The target is RNA 2',3'-cyclic phosphodiesterase from Nitrosophilus.

Target sequence: MRLFLGTFAKIDNLAAIKREFEDIIEAKWVEEENIHLTYLFLGEVENPKDIIFKLKNIQYKKKSIQIRSLGYFGRPPKILYAKIEDNEIEALYKNICKRLGIKIDKKYIPHITLARIKKTKNINRFLTKIEEFKNHKLGNMQLELFLIKSELTPKGPKYLVLEKF

Starting binder: MEITEAELASMGSPERYEALEERFGGRGFDTMSRQELKRLARALNIIDKSESAQELLNMFEEPDYTPEEFREIVKEFLESQ

Predicted structure:
Amino acid sequence: MRLFLGTFAKIDNLAAIKREFEDIIEAKWVEEENIHLTYLFLGEVENPKDIIFKLKNIQYKKKSIQIRSLGYFGRPPKILYAKIEDNEIEALYKNICKRLGIKIDKKYIPHITLARIKKTKNINRFLTKIEEFKNHKLGNMQLELFLIKSELTPKGPKYLVLEKF
Amino acid sequence: MEITEAELASMGSPERYEALEERFGGRGFDTMSRQELKRLARALNIIDKSESAQELLNMFEEPDYTPEEFREIVKEFLESQ
């Protein structure tokens, strides 16, 4: 099974953001029901019971966190995302890695992917448009932890929740 | 042919880039799994802790990329170095 650990997020007006970028990028946009934050992509996992057992009773502070501002990854840009920052996200990520025996091998950058970019038509307009969203509230996320099965289909990714912690 | 973490640690920064690019710079990329690409990205972060290397490692948490898409992303990253 193709699994990841994450939680779902709500973007208040994804269609408006999409319209702001329609002449600037060519991209695959994430469907509203799939908007999420990933803690950890687990890859192909034969038995999800091991993951569920290791994460059983994991503690974290349940709270609502605002999603604010836009960012991007890649040079040239590959991912357009909504920014989210909170010490409890970082704490939960570290606790997950500890529980699973996973060595932290990067600076974790919490983010909510909105689009996977195929081509940036105008980089200066792209950067300017991102800056226009500085400190703009884009939505909200409950700090939760789900084990999610991802299936790549011709119509795009399909998610199935296997466990809530 | 596999370069170990010990071999990478024993090299200077320019030699590390040359060894990684020679091994992975188009040769075998078409057949690399996501796990192999992640190991390559992890090795690059050991020798290059730049903001772009950190971004690449965070892109490996994306559930929606195909192996082909990751291969292109890693290839473009290596070519930009």
């Amino acid at each position: 099974m193709r699994l990841f650990l994450g939680t779902f997020a709500k973007i208040d007006n994804l269609a408006a953001i999409k319209r702001e970028f329609e002449d600037i990028i060519e991209a695959k946009w994430v469907e509203e029901e799939n908007i999420h934050l990933t803690y950890l992509f687990l890859g192909e996992v034969e038995n999800p019971k091991d993951i569920i057992f290791k994460l059983k009773n994991i503690q974290y502070k349940k709270k609502s966190i605002q999603i604010r501002s836009l960012g991007y990854f890649g040079r040239p840009p590959k991912i357009l995302y909504a920014k989210i920052e909170d010490n409890e996200i970082e704490a939960l990520y570290k606790n997950i890695c500890k529980r699973l025996g996973i060595k932290i091998d990067k600076k974790y950058i919490p983010h909510i992917t909105l689009a996977r970019i195929k081509k940036t038509k105008n980089i200066n307009r792209f950067l300017t448009k991102i800056e226009e969203f500085k400190n703009h509230k884009l939505g909200n996320m409950q700090l939760e932890l789900f084990l999610i099965k991802s299936e790549l289909t011709p119509k795009g990714p399909k998610y199935l929740v296997l466990e809530k912690f | 042919m596999e370069i170990t973490e010990a071999e990478l640690a024993s090299m200077g920064s320019p030699e590390r880039y040359e060894a990684l690019e020679e091994r992975f710079g188009g040769r075998g990329f078409d057949t690399m799994s996501r796990q192999e690409l992640k190991r390559l990205a992890r090795a690059l972060n050991i020798i290059d802790k730049s903001e772009s290397a950190q971004e690449l490692l965070n892109m490996f948490e994306e559930p929606d990329y195909t192996p082909e898409e990751f291969r292109e992303i890693v290839k473009e990253f290596l070519e930009s170095q």

All structures and changes in binding described here are computed predictions, not measurements.

## Candidate 1

The binder mutations are Met59→Ile/Asp64→Lys/Ile73→His. On the target, Met59 packs against Phe73 and Ile79, Asp64 pairs with Arg116 and hydrogen-bonds to Tyr159, and Ile73 touches Lys78. The candidate is predicted to bind much worse than the starting design, which remains the incumbent. No reliable pose emerges, but lysine beside the target's Arg116 plausibly turns attraction into repulsion.

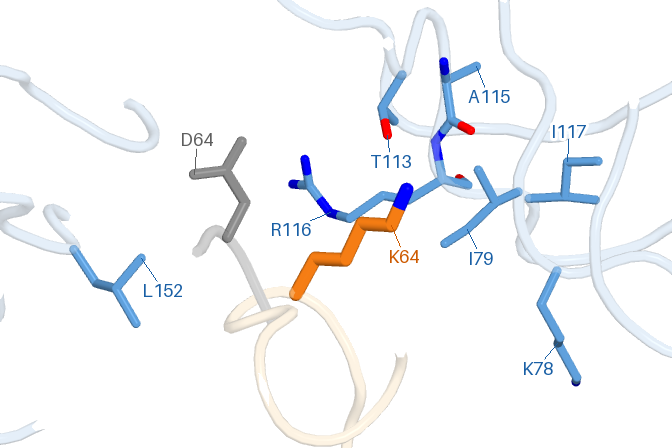
Asp64→Lys overlaid on the starting pose near target Ile79, Thr113 and Arg116, with the old side chain gray, the new one orange and target residues blue. Throughout, dashed lines are the polar contacts of just the one model drawn; the text goes by what most predictions agree on, which may be fewer bonds.

## Candidate 2

In Glu55→Ala/Glu61→Met/Tyr65→Phe, the original glutamates form salt bridges with target Arg75 and Lys106, respectively. All three original residues also hydrogen-bond to the target's backbone. This is a poorer predicted binder than the incumbent. Met61 gains packing against target Thr38, Tyr39 and Tyr108, apparently too little to repay the loss of those polar bonds.

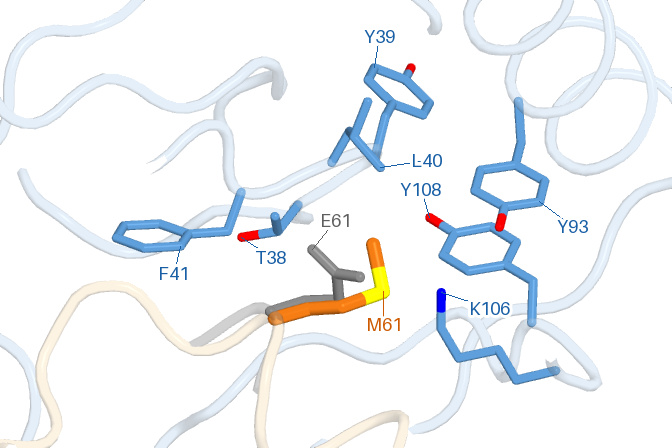
Glu61→Met among target Thr38, Tyr39, Leu40, Lys106 and Tyr108.

## Candidate 3

Glu62→Asn/Tyr65→Glu/Glu69→Ile replaces two residues that pack on target Ile79 and a glutamate paired with target Lys28. Predicted binding is far worse. Asn62 retains the hydrogen bonds to target His111 and Thr113, and Glu65 pairs with target Arg116, but neither covers Ile79. Ile69 makes no lasting contact. The added salt bridge seems a poor substitute for hydrophobic packing.

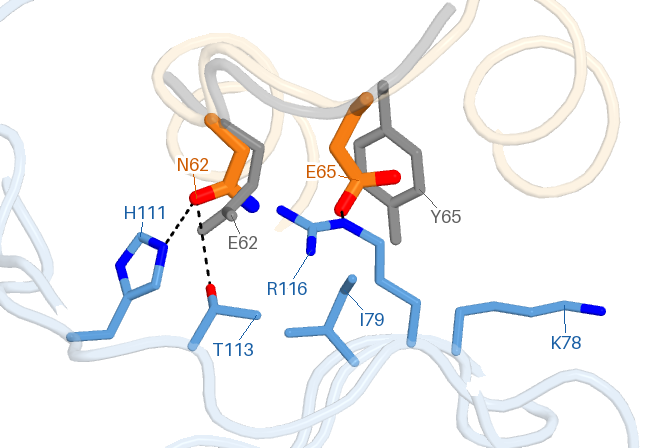
Tyr65→Glu and Glu62→Asn near target Ile79, His111, Thr113 and Arg116.

## Candidate 4

Next comes Leu57→Arg/Glu61→Gln/Glu76→Arg. Leu57 rests on target Lys106, while Glu61 and Glu76 pair with target Lys106 and Lys78. The result is a much poorer predicted binder. Arg57 finds target Asp105, but Gln61 loses its salt bridge and Arg76 faces a like charge. A shift toward positive charge probably suits these lysines badly.

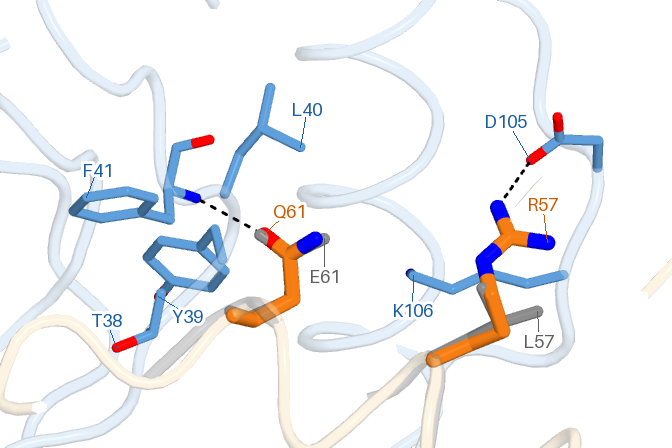
Glu61→Gln and Leu57→Arg near target Phe41, Asp105 and Lys106.

## Candidate 5

Asn45→Ile/Glu61→Thr/Tyr65→Trp changes residues that hydrogen-bond to the target backbone, at Asp105, at Phe41, and at Arg2 and Lys78, respectively. The candidate is predicted to bind far worse. Those bonds disappear, likely contributing to the decline, although Trp65 still packs on target Ile79 and Arg116. Thr61 touches only target Thr38, leaving Lys106 without its acidic partner.

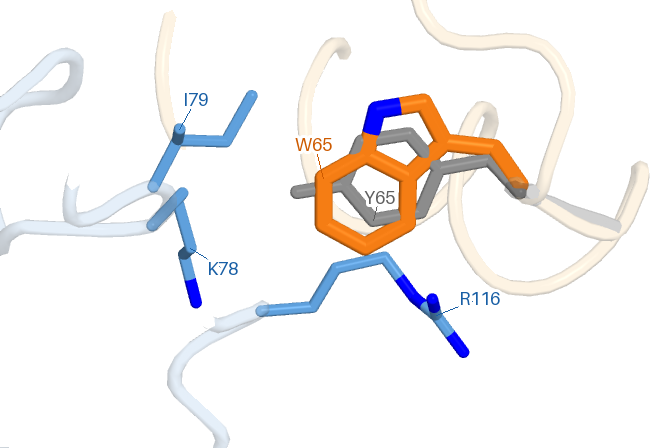
Tyr65→Trp beside target Lys78, Ile79 and Arg116.

## Candidate 6

With Leu57→Arg/Asp64→Gln/Glu76→Lys, the residues replaced are the leucine on target Lys106 and the acids paired with target Arg116 and Lys78. This is a far poorer predicted binder, with no dependable pose. Removing acids and adding bases opposite a positive surface is a plausible cause.

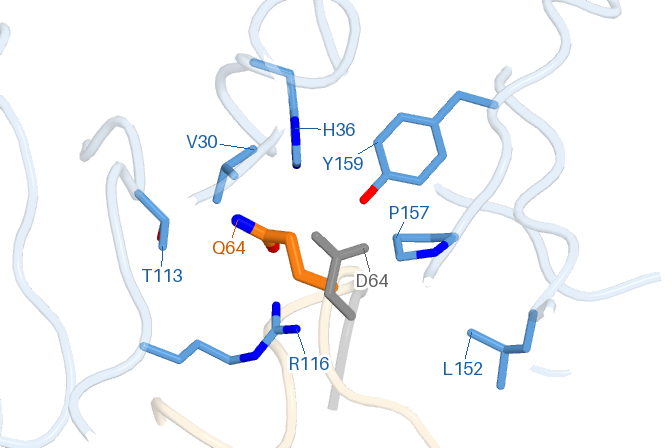
Asp64→Gln near target Arg116, Pro157 and Tyr159.

## Candidate 7

Asn58→Gln/Glu61→Gln/Glu62→Asp alters the middle of the interface. On the target, Asn58 binds the backbone of Lys107 and Ile109, Glu61 pairs with Lys106, and Glu62 bonds to His111 and Thr113. Though chemically conservative, the set is predicted to bind much worse. Gln58 keeps its hydrogen bonds but packs less, Gln61 lacks the salt bridge, and the shorter Asp62 trades its contacts for target Arg116. Both reach and charge appear to matter.

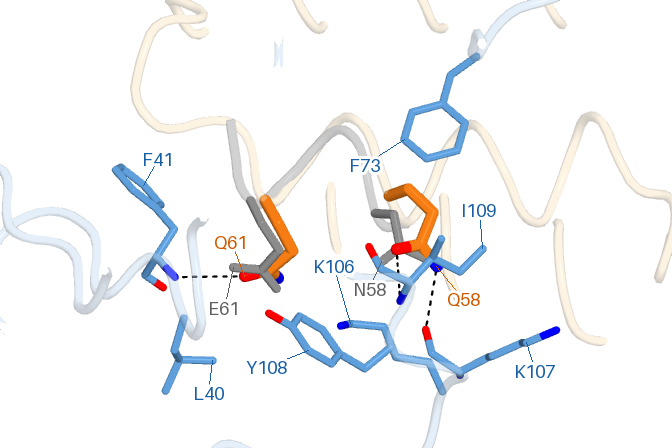
Asn58→Gln and Glu61→Gln near target Phe41, Phe73, Lys106, Lys107 and Ile109.

## Candidate 8

In Arg34→Gln/Glu61→Gln/Asp64→Trp, the original arginine lies on target Phe41, close to the like charge of Arg2. The acids pair with target Lys106 and Arg116. Predicted binding is again much worse. Gln34 has no stable contact, and Trp64 packs against target Ile79, Thr113, Arg116 and Pro157. That bulk apparently cannot make up for the missing salt bridges.

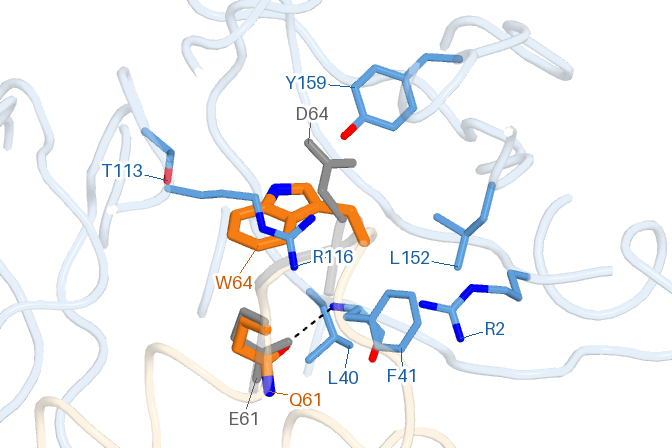
Asp64→Trp and Glu61→Gln near target Phe41, Thr113, Arg116 and Tyr159.

## Candidate 9

Arg34→Phe/Lys49→Gly/Gln54→Asn changes the arginine on target Phe41, a loop lysine with no lasting target contact, and a glutamine bonded to the backbone of target Lys107. This better predicted binder becomes the incumbent. Phe34 packs on target Phe41 and Gly43, and Asn54 keeps the backbone bond while adding packing on Lys107. Gly49 stays out of contact. Keeping hydrophobic contact while removing a charge near target Arg2 may help, though no mutation is tested alone.

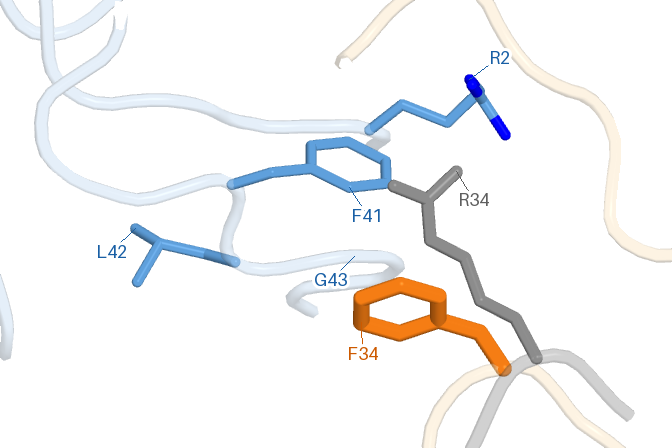
Arg34→Phe beside target Arg2, Phe41, Leu42 and Gly43.

## Candidate 10

The mutations are Phe34→Val/Tyr65→Phe/Glu69→Lys. Phe34 covers target Phe41 and Gly43, Tyr65 packs on target Ile79 and Arg116 and bonds to the Lys78 backbone, and Glu69 now lacks a steady partner. The candidate is predicted to bind worse than the incumbent. Val34 keeps the same neighbours and Lys69 finds none, but Phe65 leaves the tyrosine's site for target Phe41. The hydroxyl may help hold the ring in place.

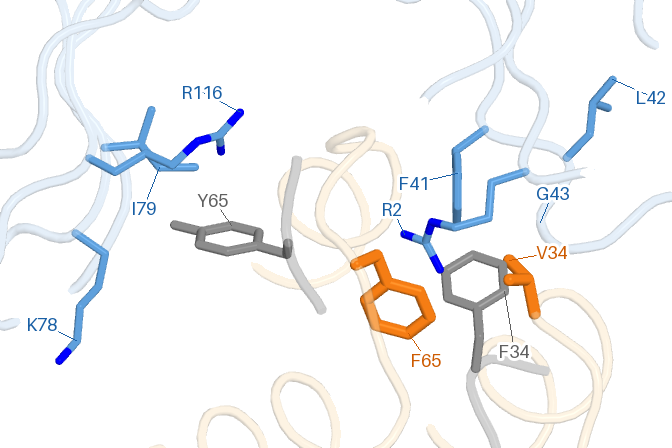
Tyr65→Phe and Phe34→Val near target Phe41, Gly43, Lys78, Ile79 and Arg116.

## Candidate 11

Ile47→Val/Ser52→Glu/Ile73→Leu replaces a serine that grazes target Arg75 and two isoleucines without steady target contact in the incumbent. The candidate is predicted to bind better and takes over as incumbent, carrying the mutations of candidate 9 with it. Glu52 packs on Arg75 and forms a salt bridge with it, the likeliest contributor, though not an isolated one. Val47 makes no contact, and Leu73 only brushes target Lys78. Meanwhile, binder Glu69 replaces Asp64 as the charge partner of target Arg116, and Tyr65 loses its bond to the Lys78 backbone.

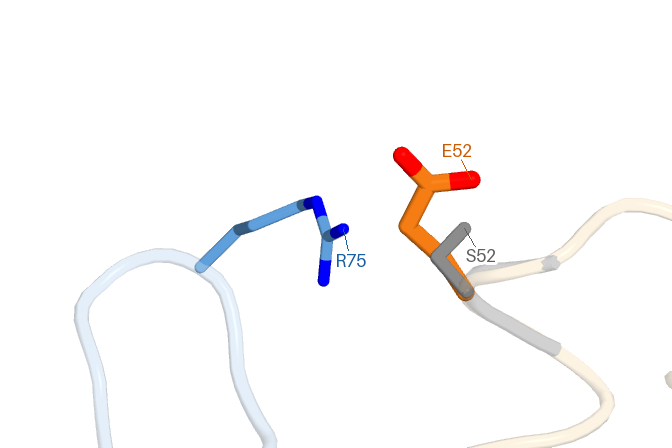
Ser52→Glu beside target Arg75.

## Candidate 12

In Glu62→Arg/Thr66→Met/Phe70→Trp, the glutamate bonds to target His111 and Thr113, the threonine skims target Arg2 and Leu152, and the phenylalanine packs on target Phe41. This is a poorer predicted binder. Met66 packs on Leu152 and Trp70 stays on Phe41. Arg62, however, loses the His111 bond and brings positive charge near target Arg116, which probably outweighs the added packing.

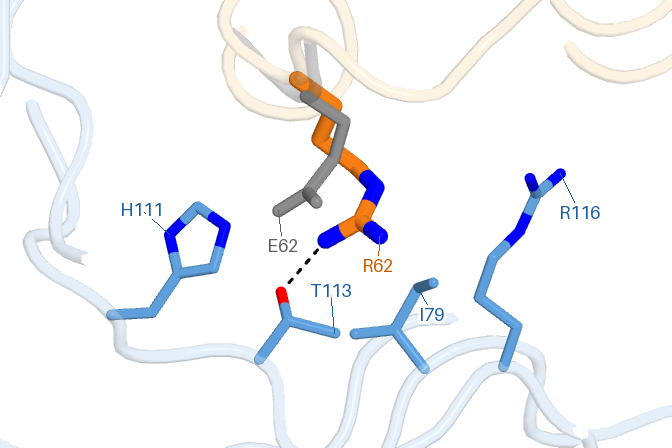
Glu62→Arg near target Ile79, His111, Thr113 and Arg116.

## Candidate 13

Glu52→Lys/Asn54→Tyr/Leu57→Ile changes the partners of target Arg75, Lys107 and Lys106, respectively. Predicted binding is worse than the incumbent's. Ile57 still packs on Lys106, but Lys52 cannot pair with Arg75, and Tyr54 gives up the Lys107 backbone bond for a glancing contact with target Ile109. Either polar loss could contribute.

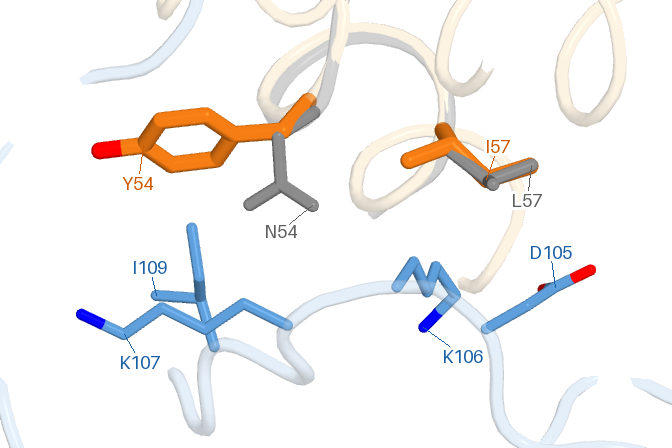
Asn54→Tyr and Leu57→Ile near target Lys106, Lys107 and Ile109.

## Candidate 14

In Arg42→Ala/Asn58→Gln/Met59→Ile, the arginine pairs with target Asp105, the asparagine bonds to the target's Lys107 and Ile109 backbone, and the methionine packs on target Phe73 and Ile79. The outcome is a poorer predicted binder. Gln58 and Ile59 preserve their predecessors' contacts, so the salt bridge that Ala42 cannot make is the most visible explanation, though subtler changes in fit remain possible.

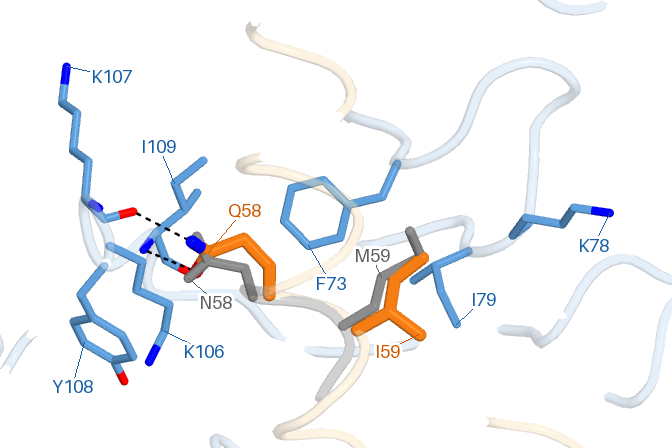
Asn58→Gln and Met59→Ile near target Phe73, Ile79, Lys107 and Ile109.

## Candidate 15

Leu57→Arg/Glu61→Leu/Pro63→Glu replaces two residues touching target Lys106 and a proline nestled against target Phe4, His36 and Phe41. The candidate is predicted to bind far worse. Without a trustworthy pose, contacts cannot explain why, but Leu61 cannot pair with the lysine and glutamate seems ill suited to the proline's aromatic surroundings.

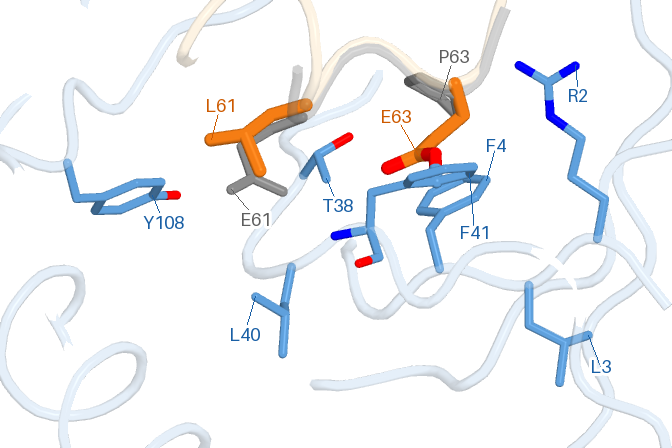
Pro63→Glu and Glu61→Leu near target Arg2, Phe4, Leu40 and Phe41.

## Candidate 16

In Asn45→Lys/Glu55→Gln/Phe60→Lys, the asparagine bonds to the backbone of target Asp105, the glutamate pairs with target Arg75, and the phenylalanine lightly touches target Phe41. This is a much poorer predicted binder. Lys45 merely packs on Asp105, Gln55 loses the salt bridge, and Lys60 sits near target Lys106. Lost polar bonds and added repulsion probably compound each other.

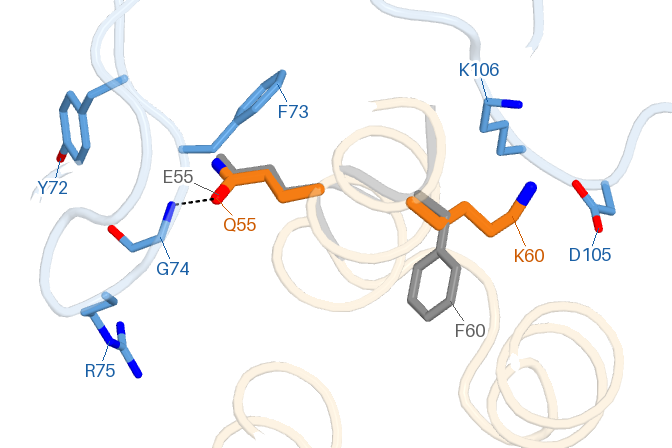
Glu55→Gln and Phe60→Lys near target Phe73, Gly74, Arg75 and Lys106.

## What the predictions favor

The best design is candidate 11, a better predicted binder than the start, with a confidently modelled interface. It carries Arg34→Phe/Ile47→Val/Lys49→Gly/Ser52→Glu/Gln54→Asn/Ile73→Leu.

Final binder: MEITEAELASMGSPERYEALEERFGGRGFDTMSFQELKRLARALNIVDGSEEANELLNMFEEPDYTPEEFRELVKEFLESQ

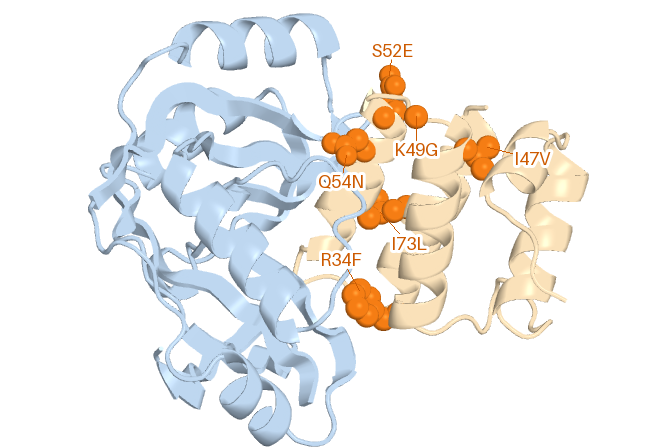
The final complex, with the target pale blue, the binder pale orange and side chains that differ from the start as orange spheres.

Because mutations always come in groups, preferences at single positions are inferences. The fourth helix and the loop after it carry most of the interface. There and just beyond, the predictions favor acids facing the target's basic residues: Glu52 and Glu55 at Arg75, Glu61 at Lys106, Asp64 and Glu69 around Arg116, and Glu76 at Lys78. Binder Arg42 supplies the opposite charge for target Asp105.

They also favor polar side chains of suitable reach: asparagines at binder positions 45, 54 and 58 for the target's backbone, and Glu62 for its His111 and Thr113. Hydrophobic contact comes from binder Phe34, Pro63 and Phe70 around target Phe41, Leu57 on target Lys106, and Met59 and Tyr65 on target Ile79.

The changes to avoid are adding positive charge near the target's lysines and arginines, and trading polar bonds for bulk. Every candidate that replaces binder Glu61, Glu62, Asp64 or Tyr65 is predicted to bind worse, even when the substitution looks conservative.